# Fitting an antibody to the surface of RsfS

The ribosomal silencing factor RsfS from Planctomycetota presents a chemical puzzle: aromatic rings lie beside charged side chains. A binder must cover the greasy parts without stranding polar groups away from water.

Target: MLLPFELPVTESTSSPKSVRENARGHDLAIAIARIIEETRGKDIRILDLRSVTEVFDYFVIATGSSRRQMHAVSDEIERVVKAEWGDEKRGIEGYDESRWIVLDYGDVIVQLFDADSRQYWDLEHLWGDAKRVELPQSEESLRSTDS

Starting antibody Fv: VH: QVQLTESGPGLVAPSQSLSITCTVSGFQFRLQPFHWVRQPPGKGLEWLVVINMVGKAIYNSALKSRLSISKDNSKSQVFLKMNSLQTDDTAMYYCARNLPVLYWGQGTTLTVSS VL: DIELTQSPATLSVTPGDSVSLSCRASQSIIDFLHWYQQKSHESPRLLIKYASTLASGIPSRFSGSGSGTDFTLSINSVETEDFGMYFCQQGVNLRLTFGGGTKLEIK

The predicted pose of the binder on its target:
Amino acid sequence: MLLPFELPVTESTSSPKSVRENARGHDLAIAIARIIEETRGKDIRILDLRSVTEVFDYFVIATGSSRRQMHAVSDEIERVVKAEWGDEKRGIEGYDESRWIVLDYGDVIVQLFDADSRQYWDLEHLWGDAKRVELPQSEESLRSTDS
Amino acid sequence: QVQLTESGPGLVAPSQSLSITCTVSGFQFRLQPFHWVRQPPGKGLEWLVVINMVGKAIYNSALKSRLSISKDNSKSQVFLKMNSLQTDDTAMYYCARNLPVLYWGQGTTLTVSS
Amino acid sequence: DIELTQSPATLSVTPGDSVSLSCRASQSIIDFLHWYQQKSHESPRLLIKYASTLASGIPSRFSGSGSGTDFTLSINSVETEDFGMYFCQQGVNLRLTFGGGTKLEIK
Repeated sequence: MLLPFELPVTESTSSPKSVRENARGHDLAIAIARIIEETRGKDIRILDLRSVTEVFDYFVIATGSSRRQMHAVSDEIERVVKAEWGDEKRGIEGYDESRWIVLDYGDVIVQLFDADSRQYWDLEHLWGDAKRVELPQSEESLRSTDS
Repeated sequence: QVQLTESGPGLVAPSQSLSITCTVSGFQFRLQPFHWVRQPPGKGLEWLVVINMVGKAIYNSALKSRLSISKDNSKSQVFLKMNSLQTDDTAMYYCARNLPVLYWGQGTTLTVSS
Repeated sequence: DIELTQSPATLSVTPGDSVSLSCRASQSIIDFLHWYQQKSHESPRLLIKYASTLASGIPSRFSGSGSGTDFTLSINSVETEDFGMYFCQQGVNLRLTFGGGTKLEIK
């Protein structure tokens, strides 16, 4: 007699007919992306994962130029998010090596890569049909044609 | 302390399926990829599969049709299923986490024999 | 997939000798190569990460070098506890591959 093979862990489904609201998480992700921009992080992306998984709502992904700079970016995120949002990070991984740093803010996850890791992780990571969130000034807002 | 512990059936008949579980403690389970790697007796290591933070998997292409991986974040467990077992699937099976480098579990032995 | 070729397959030495083990990648993996020691019936133990960085708790007689495609693990003055299997692993992406291993054995 065969038992049906079921994935014993996947009780919950991430079938996303309706997307849960998370305006705070959305705004926090944008705030973090700005901190990264201001600390010279590159290739910044915000991904909306609410239709892909129920475990996380937003990823903020960026590339750093050196271990020292990635430490500075990570430390500044922690400082500003605590000061202005009242949020403590729930955890951090990879800080010492700074090849792939993960900062956990619950439903918002920050991922900082060195350039070498970013190139390969973009090719190998399947984030599904995650939607890209645009930074409010991603158009460069142009300095409004004057300075 | 970080611990990864594999558990499985030990002995399985050919053509049957393997199900093994990796139970993880001592770190933030949901923030990292997990791998399965096997080692036949007296032989080298063969990578089988990885599952990433959002539950997406990448499989060894030679074994892809017979493997599936899943995880349960609430139980901090990773699962491997392998179908259509043959005697050359006899090996030690390890789970490992990857952030920043591999940390290995103790392994669980699978013997496929009639 | 990225192939890793280790050489020699077996290295027979007397304690006190210094040795070098080779790992060659089929394409550039930058410095994303890690070295492990495995003793009989044990899980692999990390020795060197990112080609040249000594892992925590590993004796300084171990060292690593190389980048791109050619990598070397060196052991200065082999001790009796160093006999066992050594393998390299690339982690430039999530599709891991392992070298076939070098057995370090007493002569």

Nothing here is measured: the structures are predicted, and the model's score for the interface decides each outcome. Antibody residues are marked heavy or light, and all others belong to the target. Numbering is sequential along each chain. Each candidate modifies the best design so far, and its swaps carry forward only where stated.

## The heavy loops and neighbouring light positions

Problem: What does heavy Met53Ile do in CDR-H2?

Solution: Predicted binding is about unchanged. Isoleucine keeps methionine's contacts with Phe56 and Phe59 and adds Trp127, suggesting that either hydrophobic shape suits this patch.

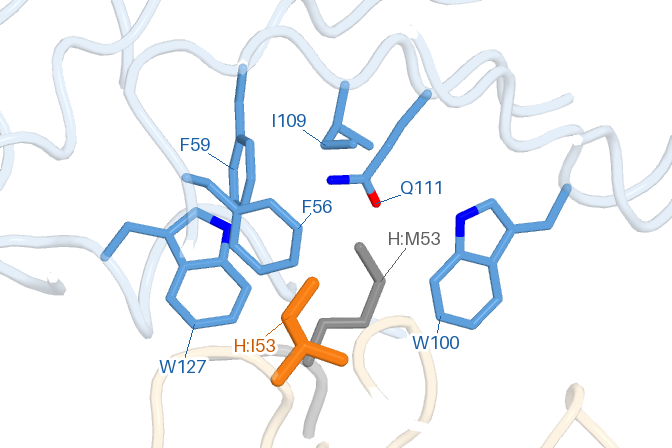
Heavy Met53Ile near Phe56, Phe59 and Trp127, with the old side chain gray, the new orange and target residues blue. Dashes in these pictures mark polar contacts in a single prediction; the text goes by what most predictions agree on, which may be fewer bonds.

Problem: How do heavy Arg30Pro, heavy Ile58Val and light Asp31Val fare?

Solution: They are far inferior by the score. Originally, heavy Arg30 forms a salt bridge with Asp104, and light Asp31 with Arg99. Neither replacement is charged, but the model cannot place this candidate reliably, so the cause stays uncertain.

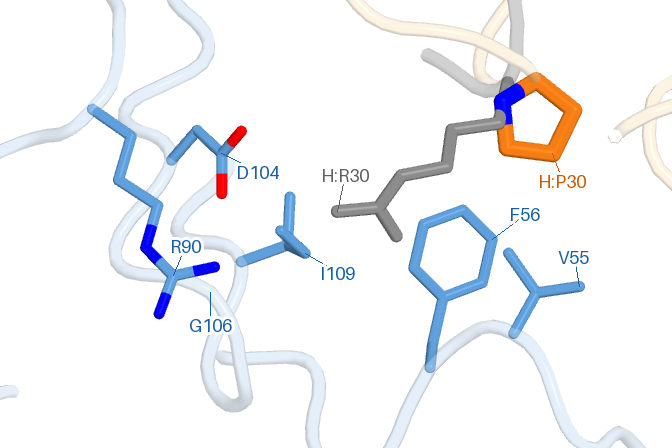
Heavy Arg30Pro with Val55, Phe56 and Asp104.

Problem: What about heavy Gln28His, heavy Leu31Tyr and light Lys49His?

Solution: The trio is predicted to diminish binding sharply. Heavy His28 retains a hydrogen bond to Arg90's backbone, heavy Tyr31 trades Ile109 for Glu93, and light His49 touches Glu97 without lysine's salt bridge. Added bulk or lost charge could be responsible.

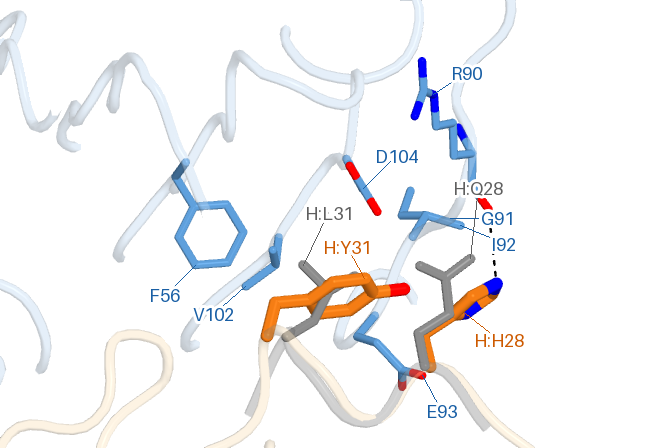
Heavy Leu31Tyr and Gln28His with Arg90, Glu93 and Val102.

Problem: What follows from heavy Arg30Gln, heavy Asn52His and light Arg95His?

Solution: This candidate is inferior by the score. Heavy Gln30 loses arginine's links to Asp104 and Gly106, heavy His52 meets Leu126, and light 95 still lacks a steady partner. The antibody also shifts, losing contacts with Phe59, and no single swap can be blamed.

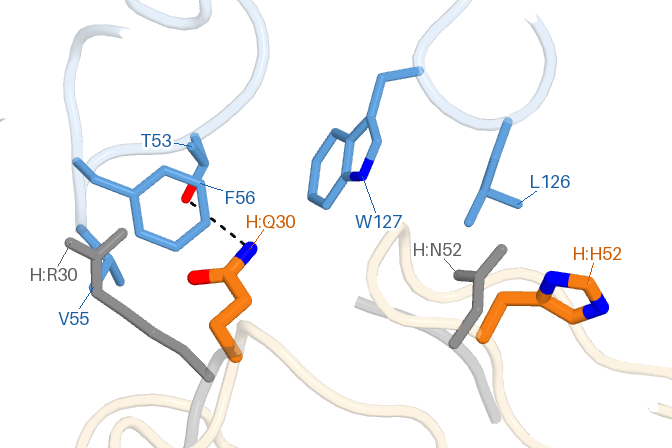
Heavy Arg30Gln and Asn52His near Phe56 and Leu126, with the old binder overlaid on the new pose.

Problem: Do heavy Phe27Leu, heavy Arg30Lys and light Ser28Glu matter?

Solution: The score hardly moves. Heavy 27 and light 28 remain peripheral. Heavy Lys30 touches Phe56 but loses the Asp104 salt bridge, so that pairing appears dispensable here.

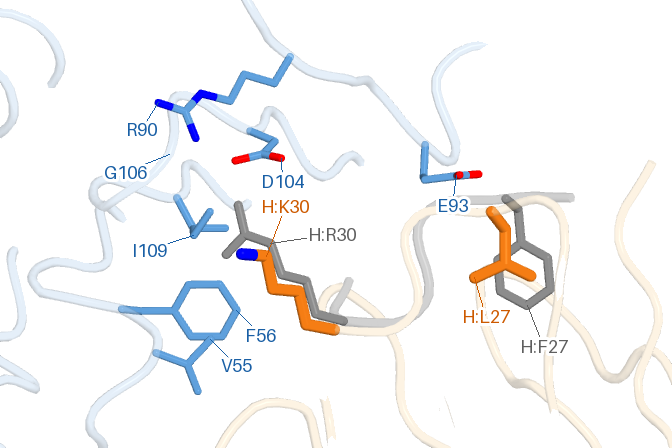
Heavy Arg30Lys and Phe27Leu with Phe56, Glu93 and Asp104.

## Around the target's helices

Problem: What happens with heavy Lys56Gln in CDR-H2?

Solution: It is predicted to boost binding and carries forward. Lysine only grazes Leu126 and Gly128, whereas glutamine hydrogen-bonds to Trp127 and the Leu126 backbone. Its amide, both donor and acceptor, probably suits this edge. New light-chain contacts with Tyr120 appear too, though these also accompany the neutral heavy Met53Ile.

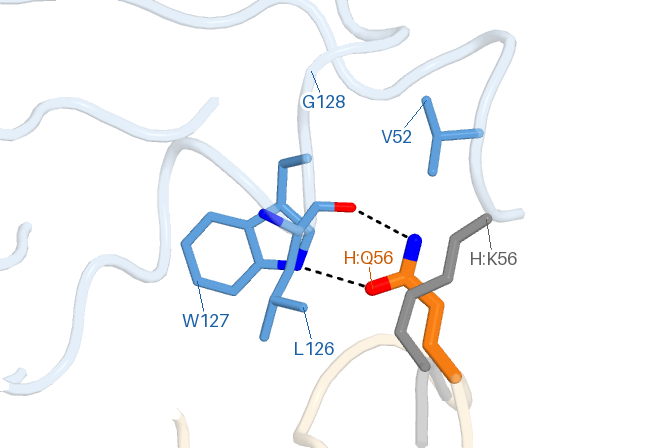
Heavy Lys56Gln beside Leu126, Trp127 and Gly128.

Problem: How does light Leu94Val affect CDR-L3's fit?

Solution: The swap is inferior by the score. Leucine rests against Trp121 and Leu123, while valine meets Glu124 instead and the antibody shifts. The shorter branch apparently cannot reach the hydrophobic pair.

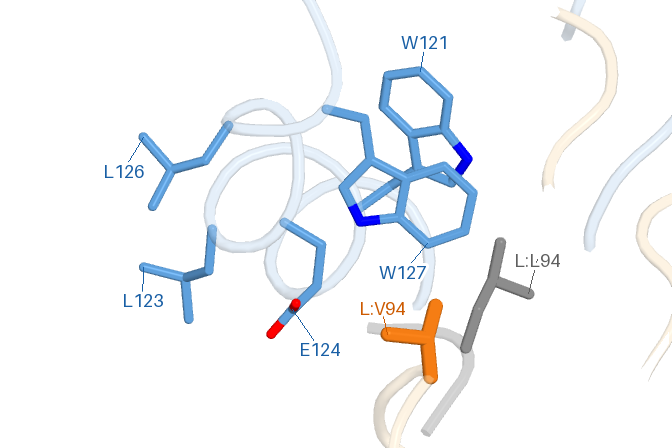
Light Leu94Val with Trp121, Leu123 and Glu124.

Problem: What does heavy Asn98Leu do in CDR-H3?

Solution: It is superior by the score and is kept. Asparagine merely brushes Trp100 and Trp121, but leucine settles against Trp121, plausibly giving the ring better nonpolar cover.

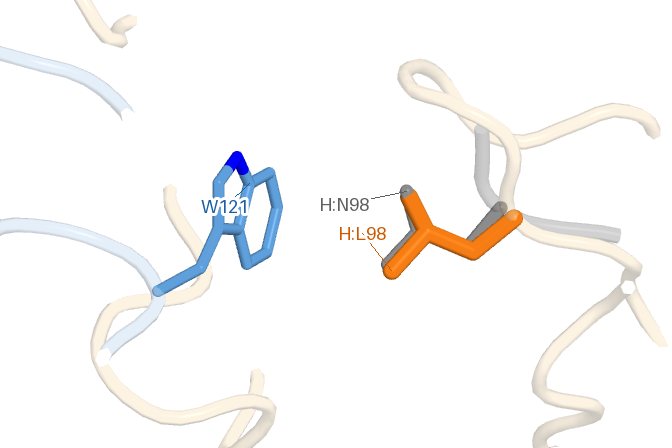
Heavy Asn98Leu beside Trp121.

Problem: What if CDR-L3 takes light Gln90Val, Val92Tyr and Leu94Met?

Solution: Predicted binding diminishes greatly. Light 90 and 92 lose their hydrogen bonds to Tyr120, and light Met94 keeps Trp121 but loses Leu123. Any of these losses may contribute.

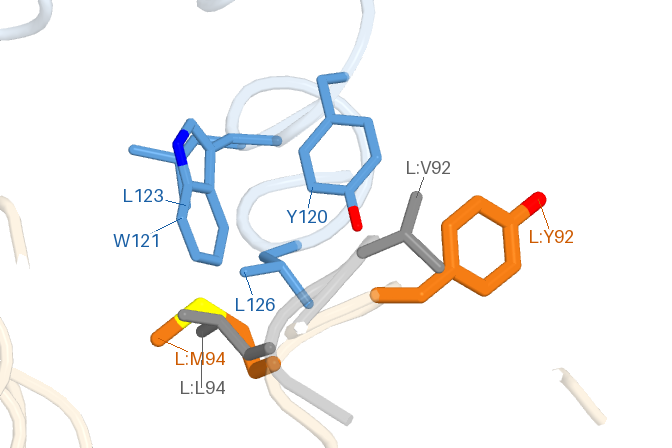
Light Leu94Met and Val92Tyr with Tyr120, Trp121 and Leu123.

## The target's strands and flanking aromatics

Problem: How do heavy Leu31Ile, Pro33Asn and Leu99Met fare against the strands?

Solution: Together they are predicted to boost binding, and all carry forward. Heavy Ile31 exchanges Ile109 for Glu93, heavy Asn33 eases off Trp100, and heavy Met99 retains Glu93, Trp100 and Val102. Elsewhere, heavy Arg30 gains a hydrogen bond to Val55's backbone. These modest changes do not clearly explain the gain.

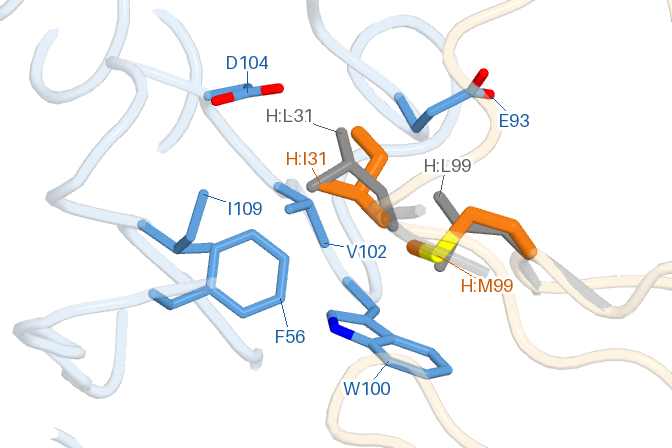
Heavy Leu31Ile and Leu99Met with Glu93, Trp100 and Val102.

Problem: What comes of heavy Phe27Pro, heavy Val54Phe and light Phe32Tyr?

Solution: The result is far inferior by the score. Heavy Pro27 makes no lasting contact, heavy Phe54 trades Thr53 for Phe56 and Trp127, and light Tyr32 hydrogen-bonds to Ser117 but leaves Asp116. Heavy Gln56 loses contacts with Leu126 and Trp127, perhaps disturbed by the new ring nearby.

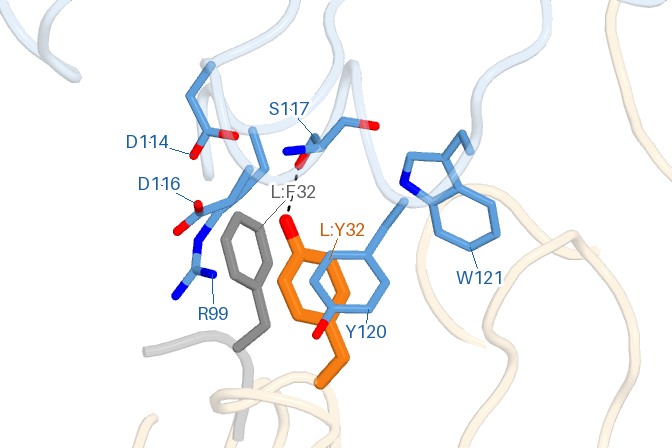
Light Phe32Tyr with Asp116, Ser117 and Tyr120.

Problem: What about heavy Val54Ile alone?

Solution: Predicted binding stays roughly level. Isoleucine keeps Thr53 and Phe59 and adds Phe56 and Trp127. Heavy Arg30 and heavy Gln56 lose hydrogen bonds to Val55 and Trp127 respectively, possibly offsetting the extra packing.

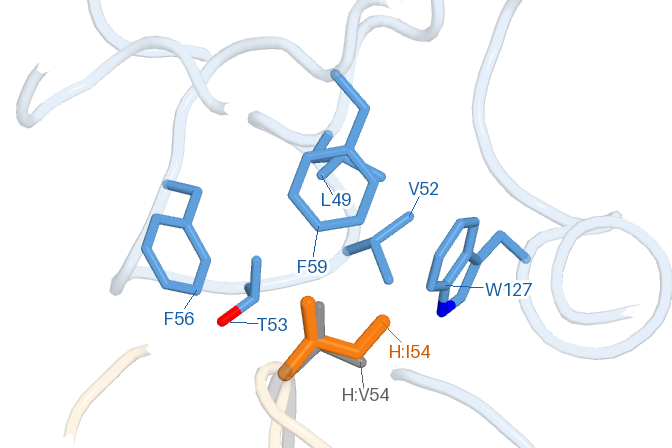
Heavy Val54Ile among Thr53, Phe56, Phe59 and Trp127.

Problem: How does light Leu94Val behave in this updated background?

Solution: Again it is predicted to diminish binding. Valine gives up Trp121 and Leu123 without finding a steady partner, and the antibody moves, supporting the idea that reach matters.

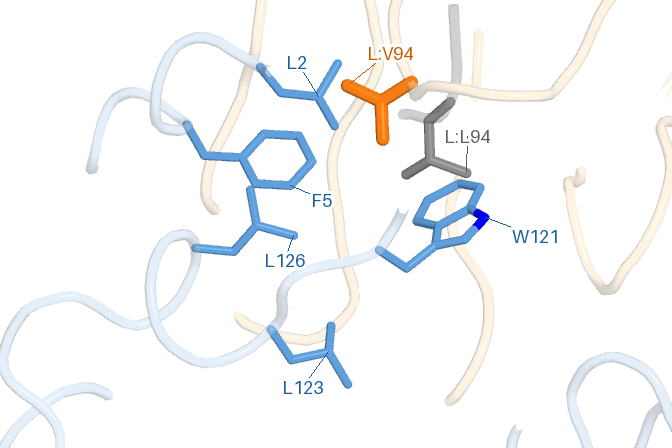
Light Leu94Val with Trp121, Leu123 and Leu126.

Problem: What do heavy Met53Asn, light Phe32Val and light Gln90Leu do?

Solution: By the score, they are far inferior. Heavy Asn53 keeps Phe59 but loses Phe56. Light Val32 leaves Asp116, Ser117 and Tyr120, and light Leu90 cannot make glutamine's hydrogen bond to Tyr120. Loosening both aromatic patches probably accounts for the drop.

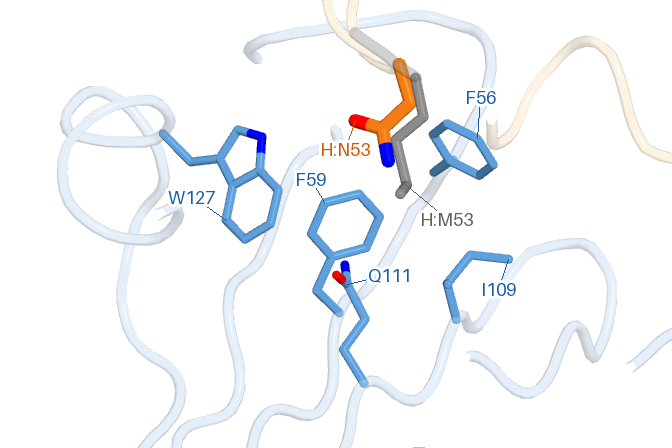
Heavy Met53Asn near Phe56 and Phe59.

Problem: How do heavy Val54Tyr, light Lys49Thr and light Tyr50Trp fare?

Solution: They diminish predicted binding steeply. Heavy Tyr54 leaves Thr53, adds Phe56 and Trp127, and hydrogen-bonds to Gln111, while heavy Met53 loses Phe56 and Phe59. Light Trp50 keeps Arg99 and adds Glu97, but light Thr49 forfeits the Glu97 salt bridge. Crowding and lost charge are both plausible causes.

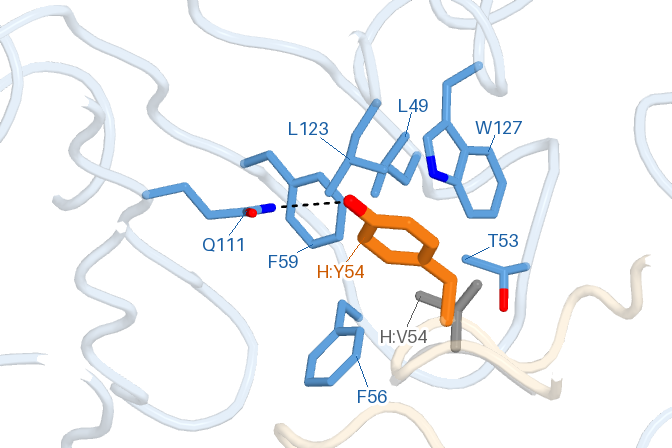
Heavy Val54Tyr with Phe56, Phe59, Gln111 and Trp127.

## The whole interface

The best design overall combines heavy Leu31Ile, Pro33Asn, Lys56Gln, Asn98Leu and Leu99Met. It is far superior to the start by the score, and its interface is confidently modelled.

Final design: VH: QVQLTESGPGLVAPSQSLSITCTVSGFQFRIQNFHWVRQPPGKGLEWLVVINMVGQAIYNSALKSRLSISKDNSKSQVFLKMNSLQTDDTAMYYCARLMPVLYWGQGTTLTVSS VL: DIELTQSPATLSVTPGDSVSLSCRASQSIIDFLHWYQQKSHESPRLLIKYASTLASGIPSRFSGSGSGTDFTLSINSVETEDFGMYFCQQGVNLRLTFGGGTKLEIK

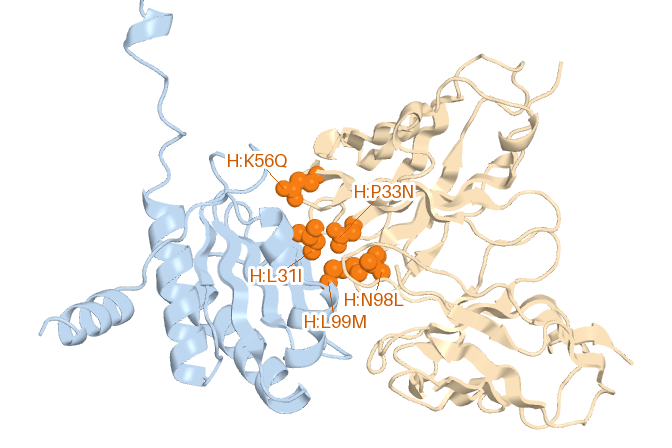
The final complex, with the target pale blue, the binder pale orange and side chains changed from the start as orange spheres.

The clearest lessons come from single swaps facing the target's helices. The predictions favor an amide at heavy 56 for Leu126 and Trp127, leucine at heavy 98 for Trp121, and leucine at light 94 for Trp121 and Leu123. On the strands they favor hydrophobic heavy Ile31 and heavy Met99, supported only as a set with heavy Asn33. Around Phe56 and Phe59, moderately sized nonpolar residues suffice: methionine or isoleucine at heavy 53, valine or isoleucine at heavy 54.

Combined swaps more tentatively favor keeping light Phe32 and light Gln90 against Tyr120, along with the salt bridges from light Asp31 to Arg99 and light Lys49 to Glu97. The predictions discourage shortening light 94 and, less certainly, putting an aromatic ring at heavy 54 or an uncharged residue at heavy 30.